# Tuning a minibinder against ZapC

The starting design is a 69-residue minibinder aimed at the cell division protein ZapC from Alteromonadaceae.

Target sequence: MLLPSGHWKWYIDKQSHFLMIELNAGLSFQTAFVDSQLQVIPENLYFEILHSQCFIESLEAVNQSNVPFEQSVKTQIALNATAAKCFHKPVIHKSWLYEKHPSCLVGPEQQLAWLSCNQESYLVLTLQQQGSLALCLNLSEDFKTADNKIHKQFSLINVHSDRLVSLEQINDDPIEQSNEHIN

Starting design: SNDPNYATIIIPQRGDGEDGVSDNPWSNGQDPILFVKKASDPDDVRAVFEEMLTPKQVDLAMRQFRRQL

The predicted pose of the binder on its target:
Amino acid sequence: MLLPSGHWKWYIDKQSHFLMIELNAGLSFQTAFVDSQLQVIPENLYFEILHSQCFIESLEAVNQSNVPFEQSVKTQIALNATAAKCFHKPVIHKSWLYEKHPSCLVGPEQQLAWLSCNQESYLVLTLQQQGSLALCLNLSEDFKTADNKIHKQFSLINVHSDRLVSLEQINDDPIEQSNEHIN
Amino acid sequence: SNDPNYATIIIPQRGDGEDGVSDNPWSNGQDPILFVKKASDPDDVRAVFEEMLTPKQVDLAMRQFRRQL
Repeated sequence: MLLPSGHWKWYIDKQSHFLMIELNAGLSFQTAFVDSQLQVIPENLYFEILHSQCFIESLEAVNQSNVPFEQSVKTQIALNATAAKCFHKPVIHKSWLYEKHPSCLVGPEQQLAWLSCNQESYLVLTLQQQGSLALCLNLSEDFKTADNKIHKQFSLINVHSDRLVSLEQINDDPIEQSNEHIN
Repeated sequence: SNDPNYATIIIPQRGDGEDGVSDNPWSNGQDPILFVKKASDPDDVRAVFEEMLTPKQVDLAMRQFRRQL
């Protein structure tokens, strides 16, 4: 299991504009985010304790779920969640695109949840909540919403929390079974 | 990146072939891209891959790395 290190370094690739993480042994991971989506990141920014905490919390949220992720997928989720939570610019909410579930509860912490549109459900990781809004990382495949926009894997979605169904509450909505998007 | 000092490693998210790359139904989007300095010690590179990838993916990644040296 990859563990965060204070020697890991954030940088923006000058050619592709992606936010990169330089890991050990001269290996760099390309995050899902380009600099135009992000706050200004200082040059030569090493992983801080808070970045490492975000990585561990994201990994724990994924591990505590019963979703059978492979380790490589868990690592990608945790790295992208850290990048998003620490550096992403505000995302405007688009709750009207998604189904409302008045009986669902989403906790204040990072957790897995279902987001539904067009009779399909997509798995997301909540990153943070501000009031009634939850910022989510798309863990599922690319999908298209009614506004004809494509939401790529690891892109961010901001919605009111009543659009989210926790994995524990999926049994109250048998039409939108959680298993449809695990594969 | 097009930097000649780096190898580009692409890890397929779905096992479409019979090459032994793991089937990953949760990553139907873009394949993950890793970049490795060509000057890196291959043993150190393999050790990091082993912390991140399945054994079959490590073998694929090391093959891609060596091919680009």

All structures and changes in binding described here come from computation, not experiment.

The binder's second strand pairs with a target strand, with binder I33, F35 and K37 forming backbone hydrogen bonds to target Q30, S28 and G26. V36, V48 and F49 of the binder gather around target L27, while E51 and M52, in the binder's first helix, meet the target's N-terminus. A binder loop places W26 against target V67, F69 and L123, and N28 against target E141.

Each mutant is built on the best design so far, the current lead, and compared with it.

## F35Y

F35Y is predicted to be tolerated, leaving binding about the same. On the binder's pairing strand, tyrosine keeps phenylalanine's contacts with target M20 and Q30 and its backbone bond to target S28. The hydroxyl allows a new hydrogen bond to target Q30, but this brings no clear gain, and the starting design remains the lead.

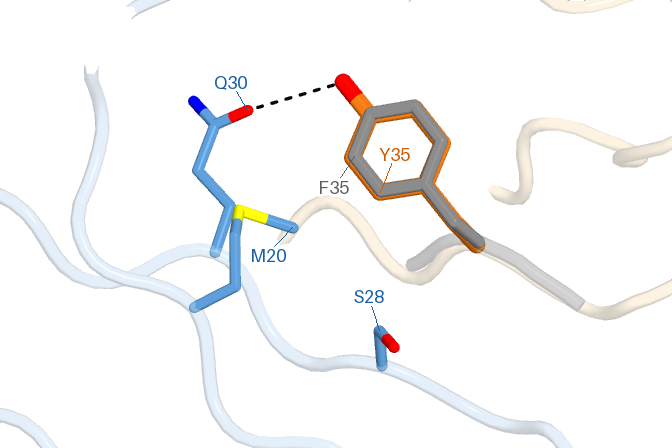
F35Y beside target M20, S28 and Q30, with the old side chain in gray, the new one in orange and target residues in blue. Each close-up shows one of several predicted models, with close polar atoms joined by dashes; the description keeps to bonds found in a majority of the models.

## K37I/E51Q/L53Y

This triple mutant is predicted to diminish binding sharply and is discarded. In the lead, binder K37 pairs with target G26, binder E51 bonds to target M1, L2 and Q71, and binder L53 just grazes target S72. The mutant cannot be placed reliably on the target, so there are no new contacts to interpret and no single mutation to blame.

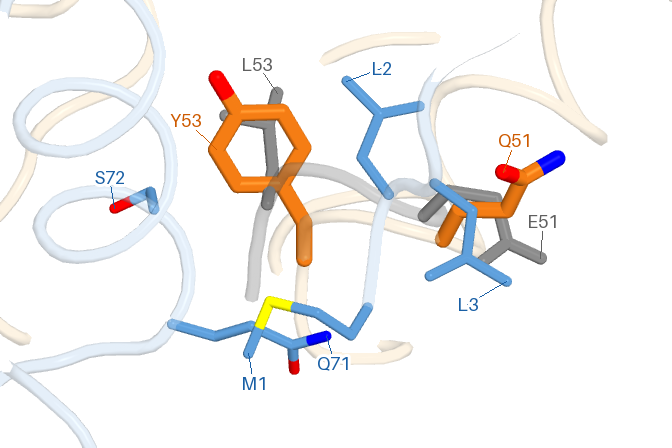
E51Q and L53Y with target M1, L2, L3, Q71 and S72.

## N28R

N28R is expected to enhance affinity. The asparagine in this binder loop hydrogen-bonds to target E141, whereas arginine lies against the same glutamate and forms a salt bridge. Matching the acid with a positive charge plausibly explains the gain, helped perhaps by a new backbone hydrogen bond from binder Q30 to target Q153. This mutant becomes the current lead.

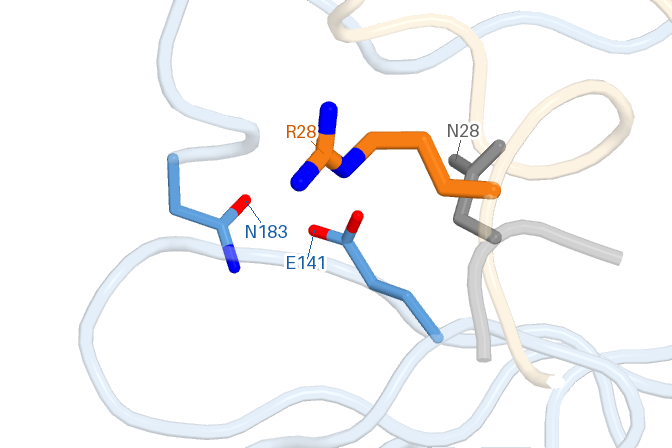
N28R with target E141 and N183.

## W26Y/L34F/F35Y

Together, these mutations are predicted to boost binding greatly. In the binder loop, Y26 lies against target V67, P68 and F69, where tryptophan touched F69 and L123. On the strand, binder L34 met only target F29, but the larger F34 also reaches target L27 and S28. Binder Y35 again hydrogen-bonds to target Q30.

Fuller hydrophobic coverage is a likely reason, although the credit cannot be divided from this mutant alone. All three mutations are carried forward.

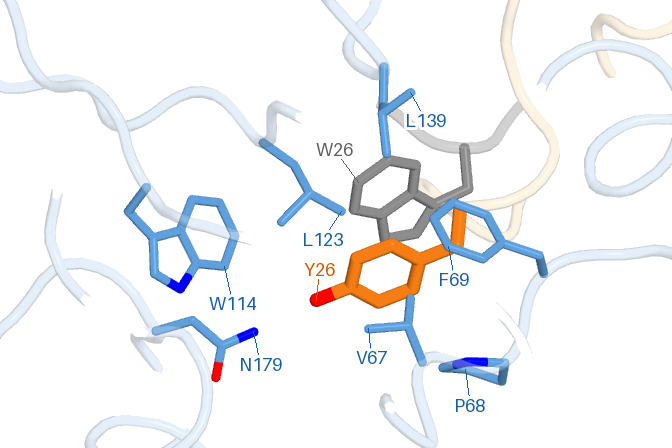
W26Y among target V67, P68, F69, W114, L123, L139 and N179.

## Y26F

Affinity is expected to hold steady with Y26F. Without the hydroxyl, the binder's ring stays on target V67 and F69 and trades P68 for W114 and L123. This nonpolar patch appears to accept either ring, and the lead keeps tyrosine.

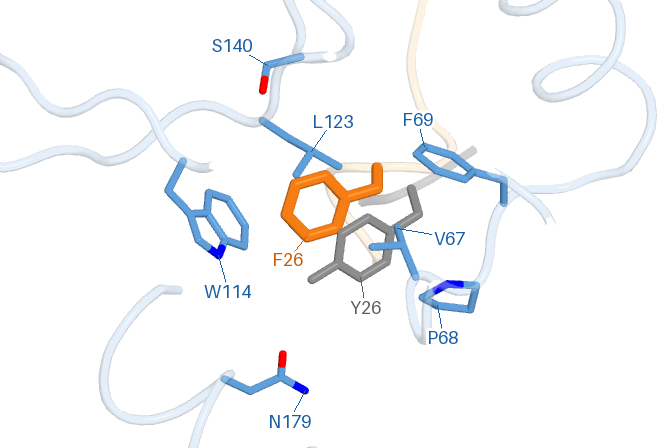
Y26F near target V67, P68, F69, W114 and L123.

## S27G

S27G is predicted to make little difference and is not adopted. Serine in the binder loop rests against target E70, while glycine only brushes target E70 and V73. Binder Q30 gains a hydrogen bond to target D142, so either the serine contributes little or the new bond offsets its loss.

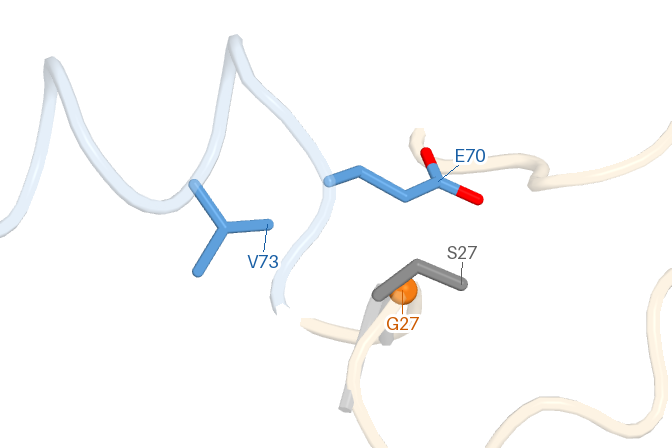
S27G beside target E70 and V73.

## V36H

V36H is predicted to be damaging. Valine on the binder's strand sits against target L27, but histidine makes only glancing contact with target G26 and L27. A larger, more polar ring probably suits this leucine less well than a compact, strand-favoring side chain.

Binder L53 also leaves target S72. New contacts from binder Q13 to target V73 and from binder Y35 to target D13 and S16 do not compensate, and valine stays.

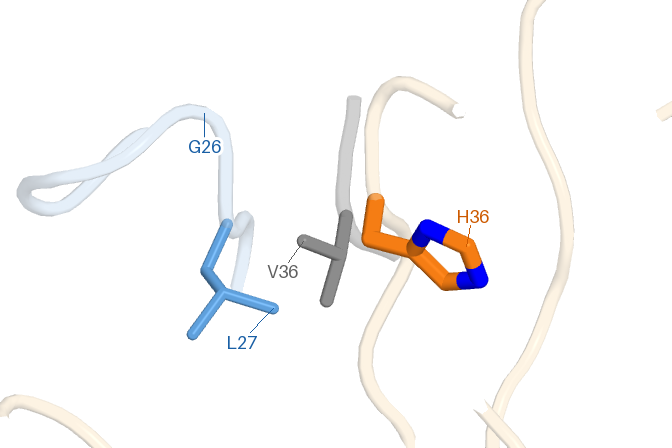
V36H next to target G26 and L27.

## Q13T/V45Y

A large drop in affinity is expected for Q13T/V45Y, which is set aside. The shorter threonine loses binder Q13's hydrogen bond to target S72. In the first helix, V45 scarcely reached the target, whereas tyrosine presses against target N24, G26 and L27 and bonds to the backbone of target A25.

Meanwhile, binder V36, S40 and V48 lose their respective contacts with target L27, A25 and N24. The bulky ring may be displacing its neighbors, though the threonine could share responsibility.

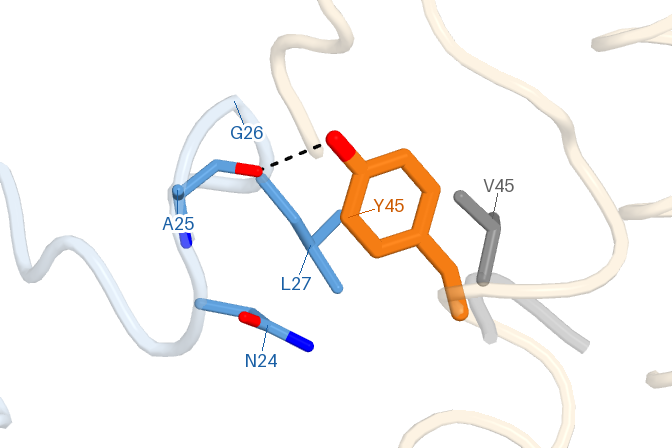
V45Y with target N24, A25, G26 and L27.

## E51Q/Q57E

This pair is predicted to be tolerated without benefit, so the lead stands. Binder Q51 retains its side-chain and backbone contacts with target L2 but lets go of target M1 and Q71. In the second helix, binder E57 hydrogen-bonds to target S72, which glutamine only skimmed in the current lead. These small losses and gains may cancel.

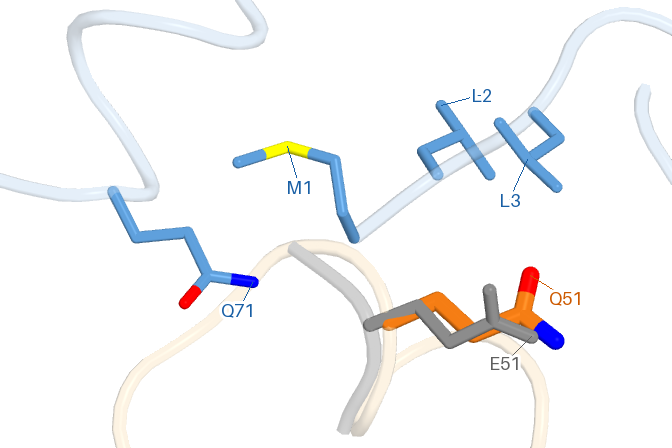
E51Q near target M1, L2, L3 and Q71.

## Q30S

Shortening binder Q30 to serine is expected to leave affinity about unchanged. This loop residue bonds to target Q153 through its backbone, which serine does equally well, so the longer side chain seems dispensable here. The lead retains glutamine.

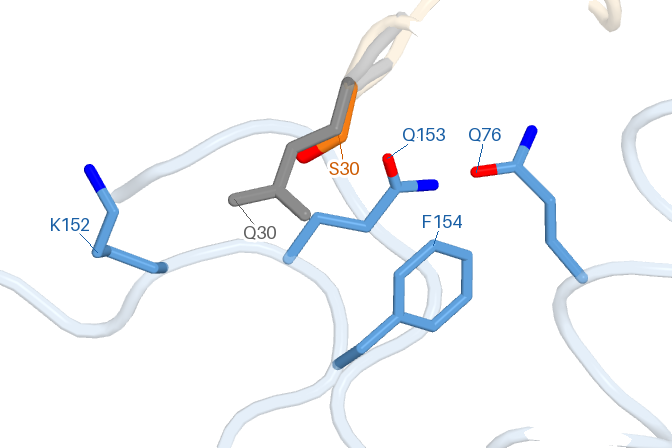
Q30S with target Q76, K152, Q153 and F154.

## S1F/Y35L/E51R

No real change in binding is predicted for S1F/Y35L/E51R, and it is not carried forward. The binder's first residue stays at the fringe of the interface. Binder L35 loses the hydrogen bond to target Q30 but preserves the M20 contact and strand pairing. Binder R51 still touches target M1 and L2, though its backbone bond to L2 is gone. Tolerance of this charge reversal suggests that position 51 does not need an acid.

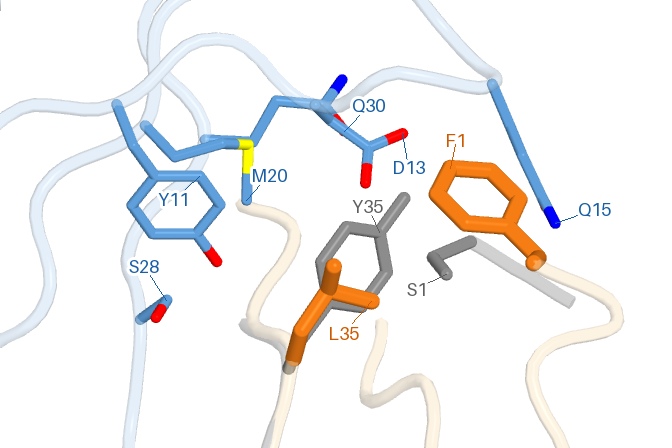
Y35L and S1F with target Y11, D13, Q15, M20, S28 and Q30.

## S27R/L53S

S27R/L53S is expected to reduce affinity. Binder R27 adds a salt bridge to the contact serine made with target E70. However, the small, polar S53 gives up leucine's contact with target S72, and neighboring binder M52 leaves target L23. Looser packing at the end of the helix may outweigh the charge pair, but the mutations are not tested separately. Neither is kept.

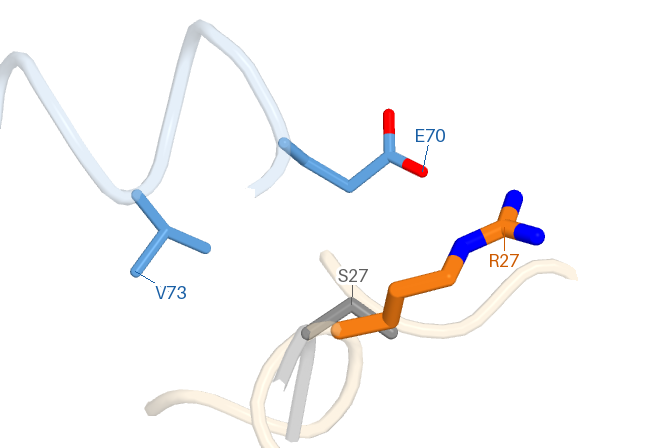
S27R beside target E70 and V73.

## I33A/F34M/Y35H

Rewriting this stretch of the binder's strand is predicted to be severely damaging, and the lead is unchanged. A33 and H35 preserve backbone pairing, but H35 lacks the hydrogen bond to target Q30. M34 touches only target L27, where phenylalanine also covered S28 and F29. In the loop, binder Y26, S27 and R28 lose packing against target P68, E70 and E141, respectively.

Backbone pairing alone appears insufficient: the strand's side chains may also help seat the loop.

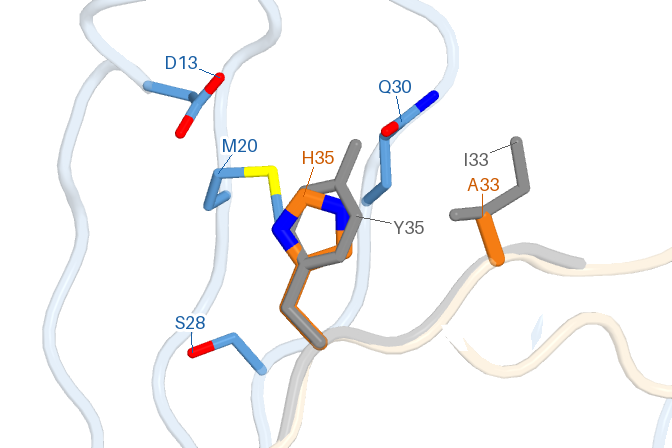
Y35H and I33A with target D13, M20, S28 and Q30.

## S1G/R14M/Y26R

This combination is predicted to diminish binding and is dropped. Binder positions 1 and 14 had only faint target contacts, and M14 keeps none. The clearest change is at binder position 26, where arginine abandons the target V67, P68 and F69 patch that tyrosine covered. A charged, flexible chain is probably a poor substitute for a ring there. Binder Q13 and E51 also lose bonds to target S72 and L2, and binder S27 leaves target E70.

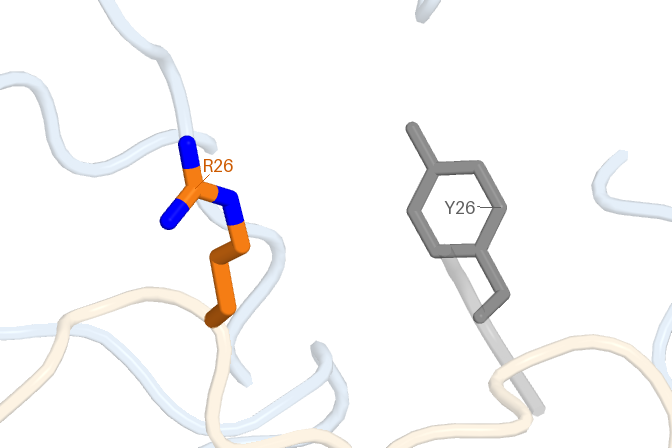
Y26R, with the old binder laid onto the new pose and no target residue close enough to draw.

## Y26W/E51Q

Y26W/E51Q is expected to have a neutral effect on affinity, so the lead remains. Binder W26 covers target V67, P68 and F69 as tyrosine does, binder Q51 keeps glutamate's contacts, and binder S27 gains a hydrogen bond to target E70.

Since tryptophan can return at no apparent cost, and F35Y alone changed little, L34F is the likeliest source of the large predicted gain from W26Y/L34F/F35Y. That remains an inference.

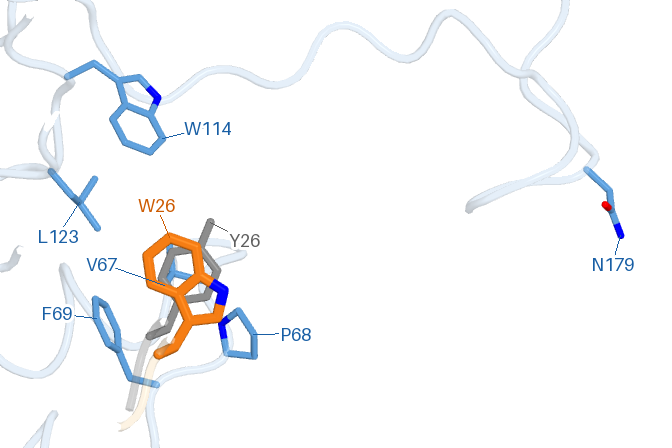
Y26W near target V67, P68, F69, W114, L123 and N179.

## P32I/F49L

P32I/F49L is predicted to be advantageous and becomes the current lead. At the start of the binder's pairing strand, proline touched only target Q76, while isoleucine also reaches target F29 and S72. Binder L49 stays against target L27, as phenylalanine did. New hydrogen bonds link binder Q13 to target Q76, and the backbones of binder E50 and M52 to target Q71 and T75.

Isoleucine may fill its space better, and leucine may let the helix settle closer, but their contributions cannot be separated.

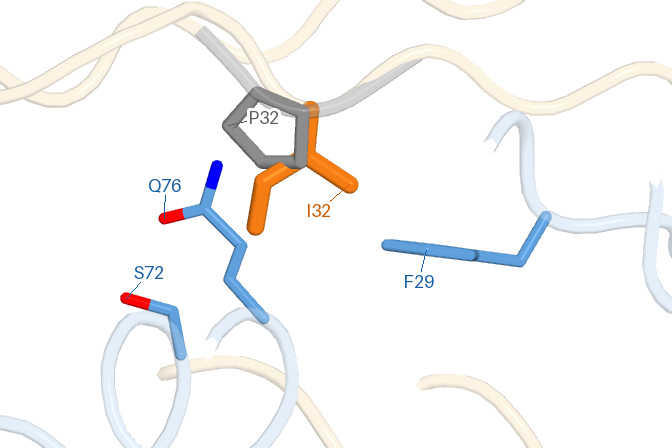
P32I with target F29, S72 and Q76.

## D16E/I32K/V48D

These mutations are expected to reduce affinity substantially and are not retained. Binder K32 hydrogen-bonds to target Q76 but loses isoleucine's contacts with target F29 and S72. Binder D48 only grazes the target, where valine nestled against N24 and L27, and binder E16 loses an already faint contact with target E70.

Backbone bonds from binder E50 and E51 disappear too. Placing charges against nonpolar surfaces probably costs more than a new salt bridge from binder K37 to target E22 repays.

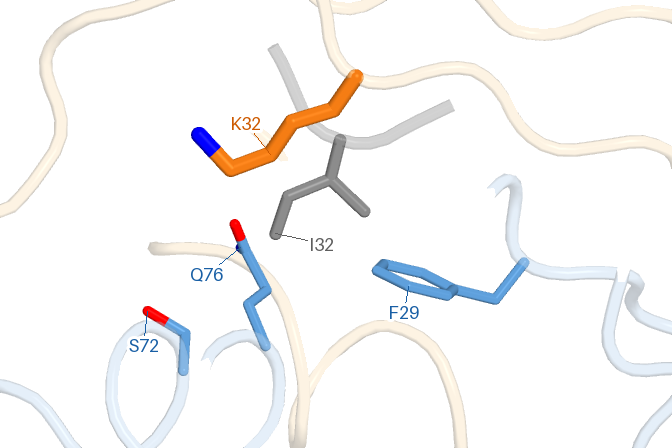
I32K beside target F29, S72 and Q76.

## Y35R/E51D/L53I

Predicted binding stays about level with Y35R/E51D/L53I, and the lead is kept. Binder R35 exchanges the hydrogen bond to target Q30 for a salt bridge with target D13, while still touching target M20. Binder D51 retains most of glutamate's contacts, and binder I53 sits more closely against target S72. Elsewhere, hydrogen bonds are both gained and lost, consistent with an even trade.

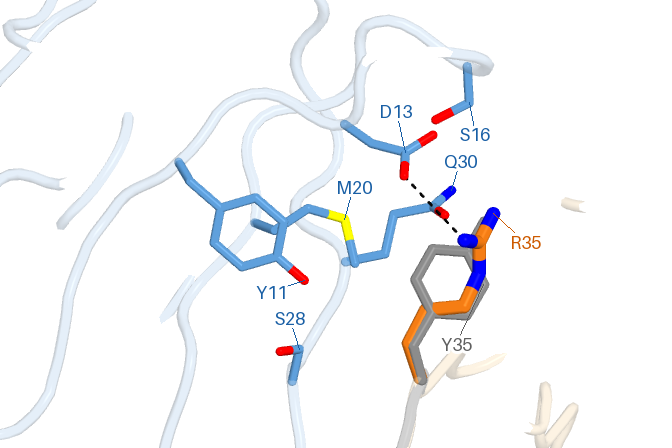
Y35R with target Y11, D13, S16, M20, S28 and Q30.

## The resulting design

The best design carries W26Y/N28R/P32I/L34F/F35Y/F49L. It is predicted to bind far better than the start, and its interface is modelled with confidence.

Final sequence: SNDPNYATIIIPQRGDGEDGVSDNPYSRGQDIIFYVKKASDPDDVRAVLEEMLTPKQVDLAMRQFRRQL

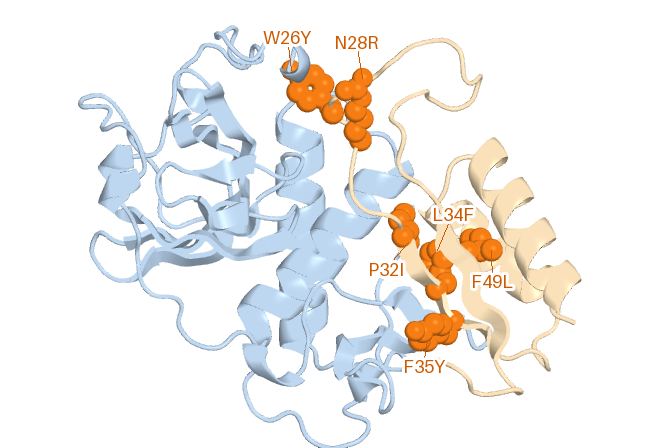
The whole final complex, with the target in pale blue, the binder in pale orange and side chains that differ from the start as orange spheres.

## What ZapC wants from a binder

The predictions favor a strand paired with target G26, S28 and Q30 and backed by hydrophobic side chains around target L27 and F29. On the binder, that means phenylalanine at 34, valine at 36 and, in the best combination, isoleucine at 32, valine at 48 and leucine at 49. Binder M52 extends this surface to target L2 and L23.

In the binder loop, the models favor an aromatic ring at 26, whether tyrosine, phenylalanine or tryptophan, over target V67 and F69. They also favor arginine at 28, facing target E141. Binder positions 35 and 51 accept varied side chains, and 30 accepts serine, probably because much of their contact runs through the backbone.

The predictions argue against histidine at binder position 36. From combined mutants, they also caution against charges at 26, 32 or 48, a bulky ring at 45, serine at 53 and trimming the strand's side chains. An extra hydrogen bond or salt bridge is not expected to help if it comes at the cost of hydrophobic packing.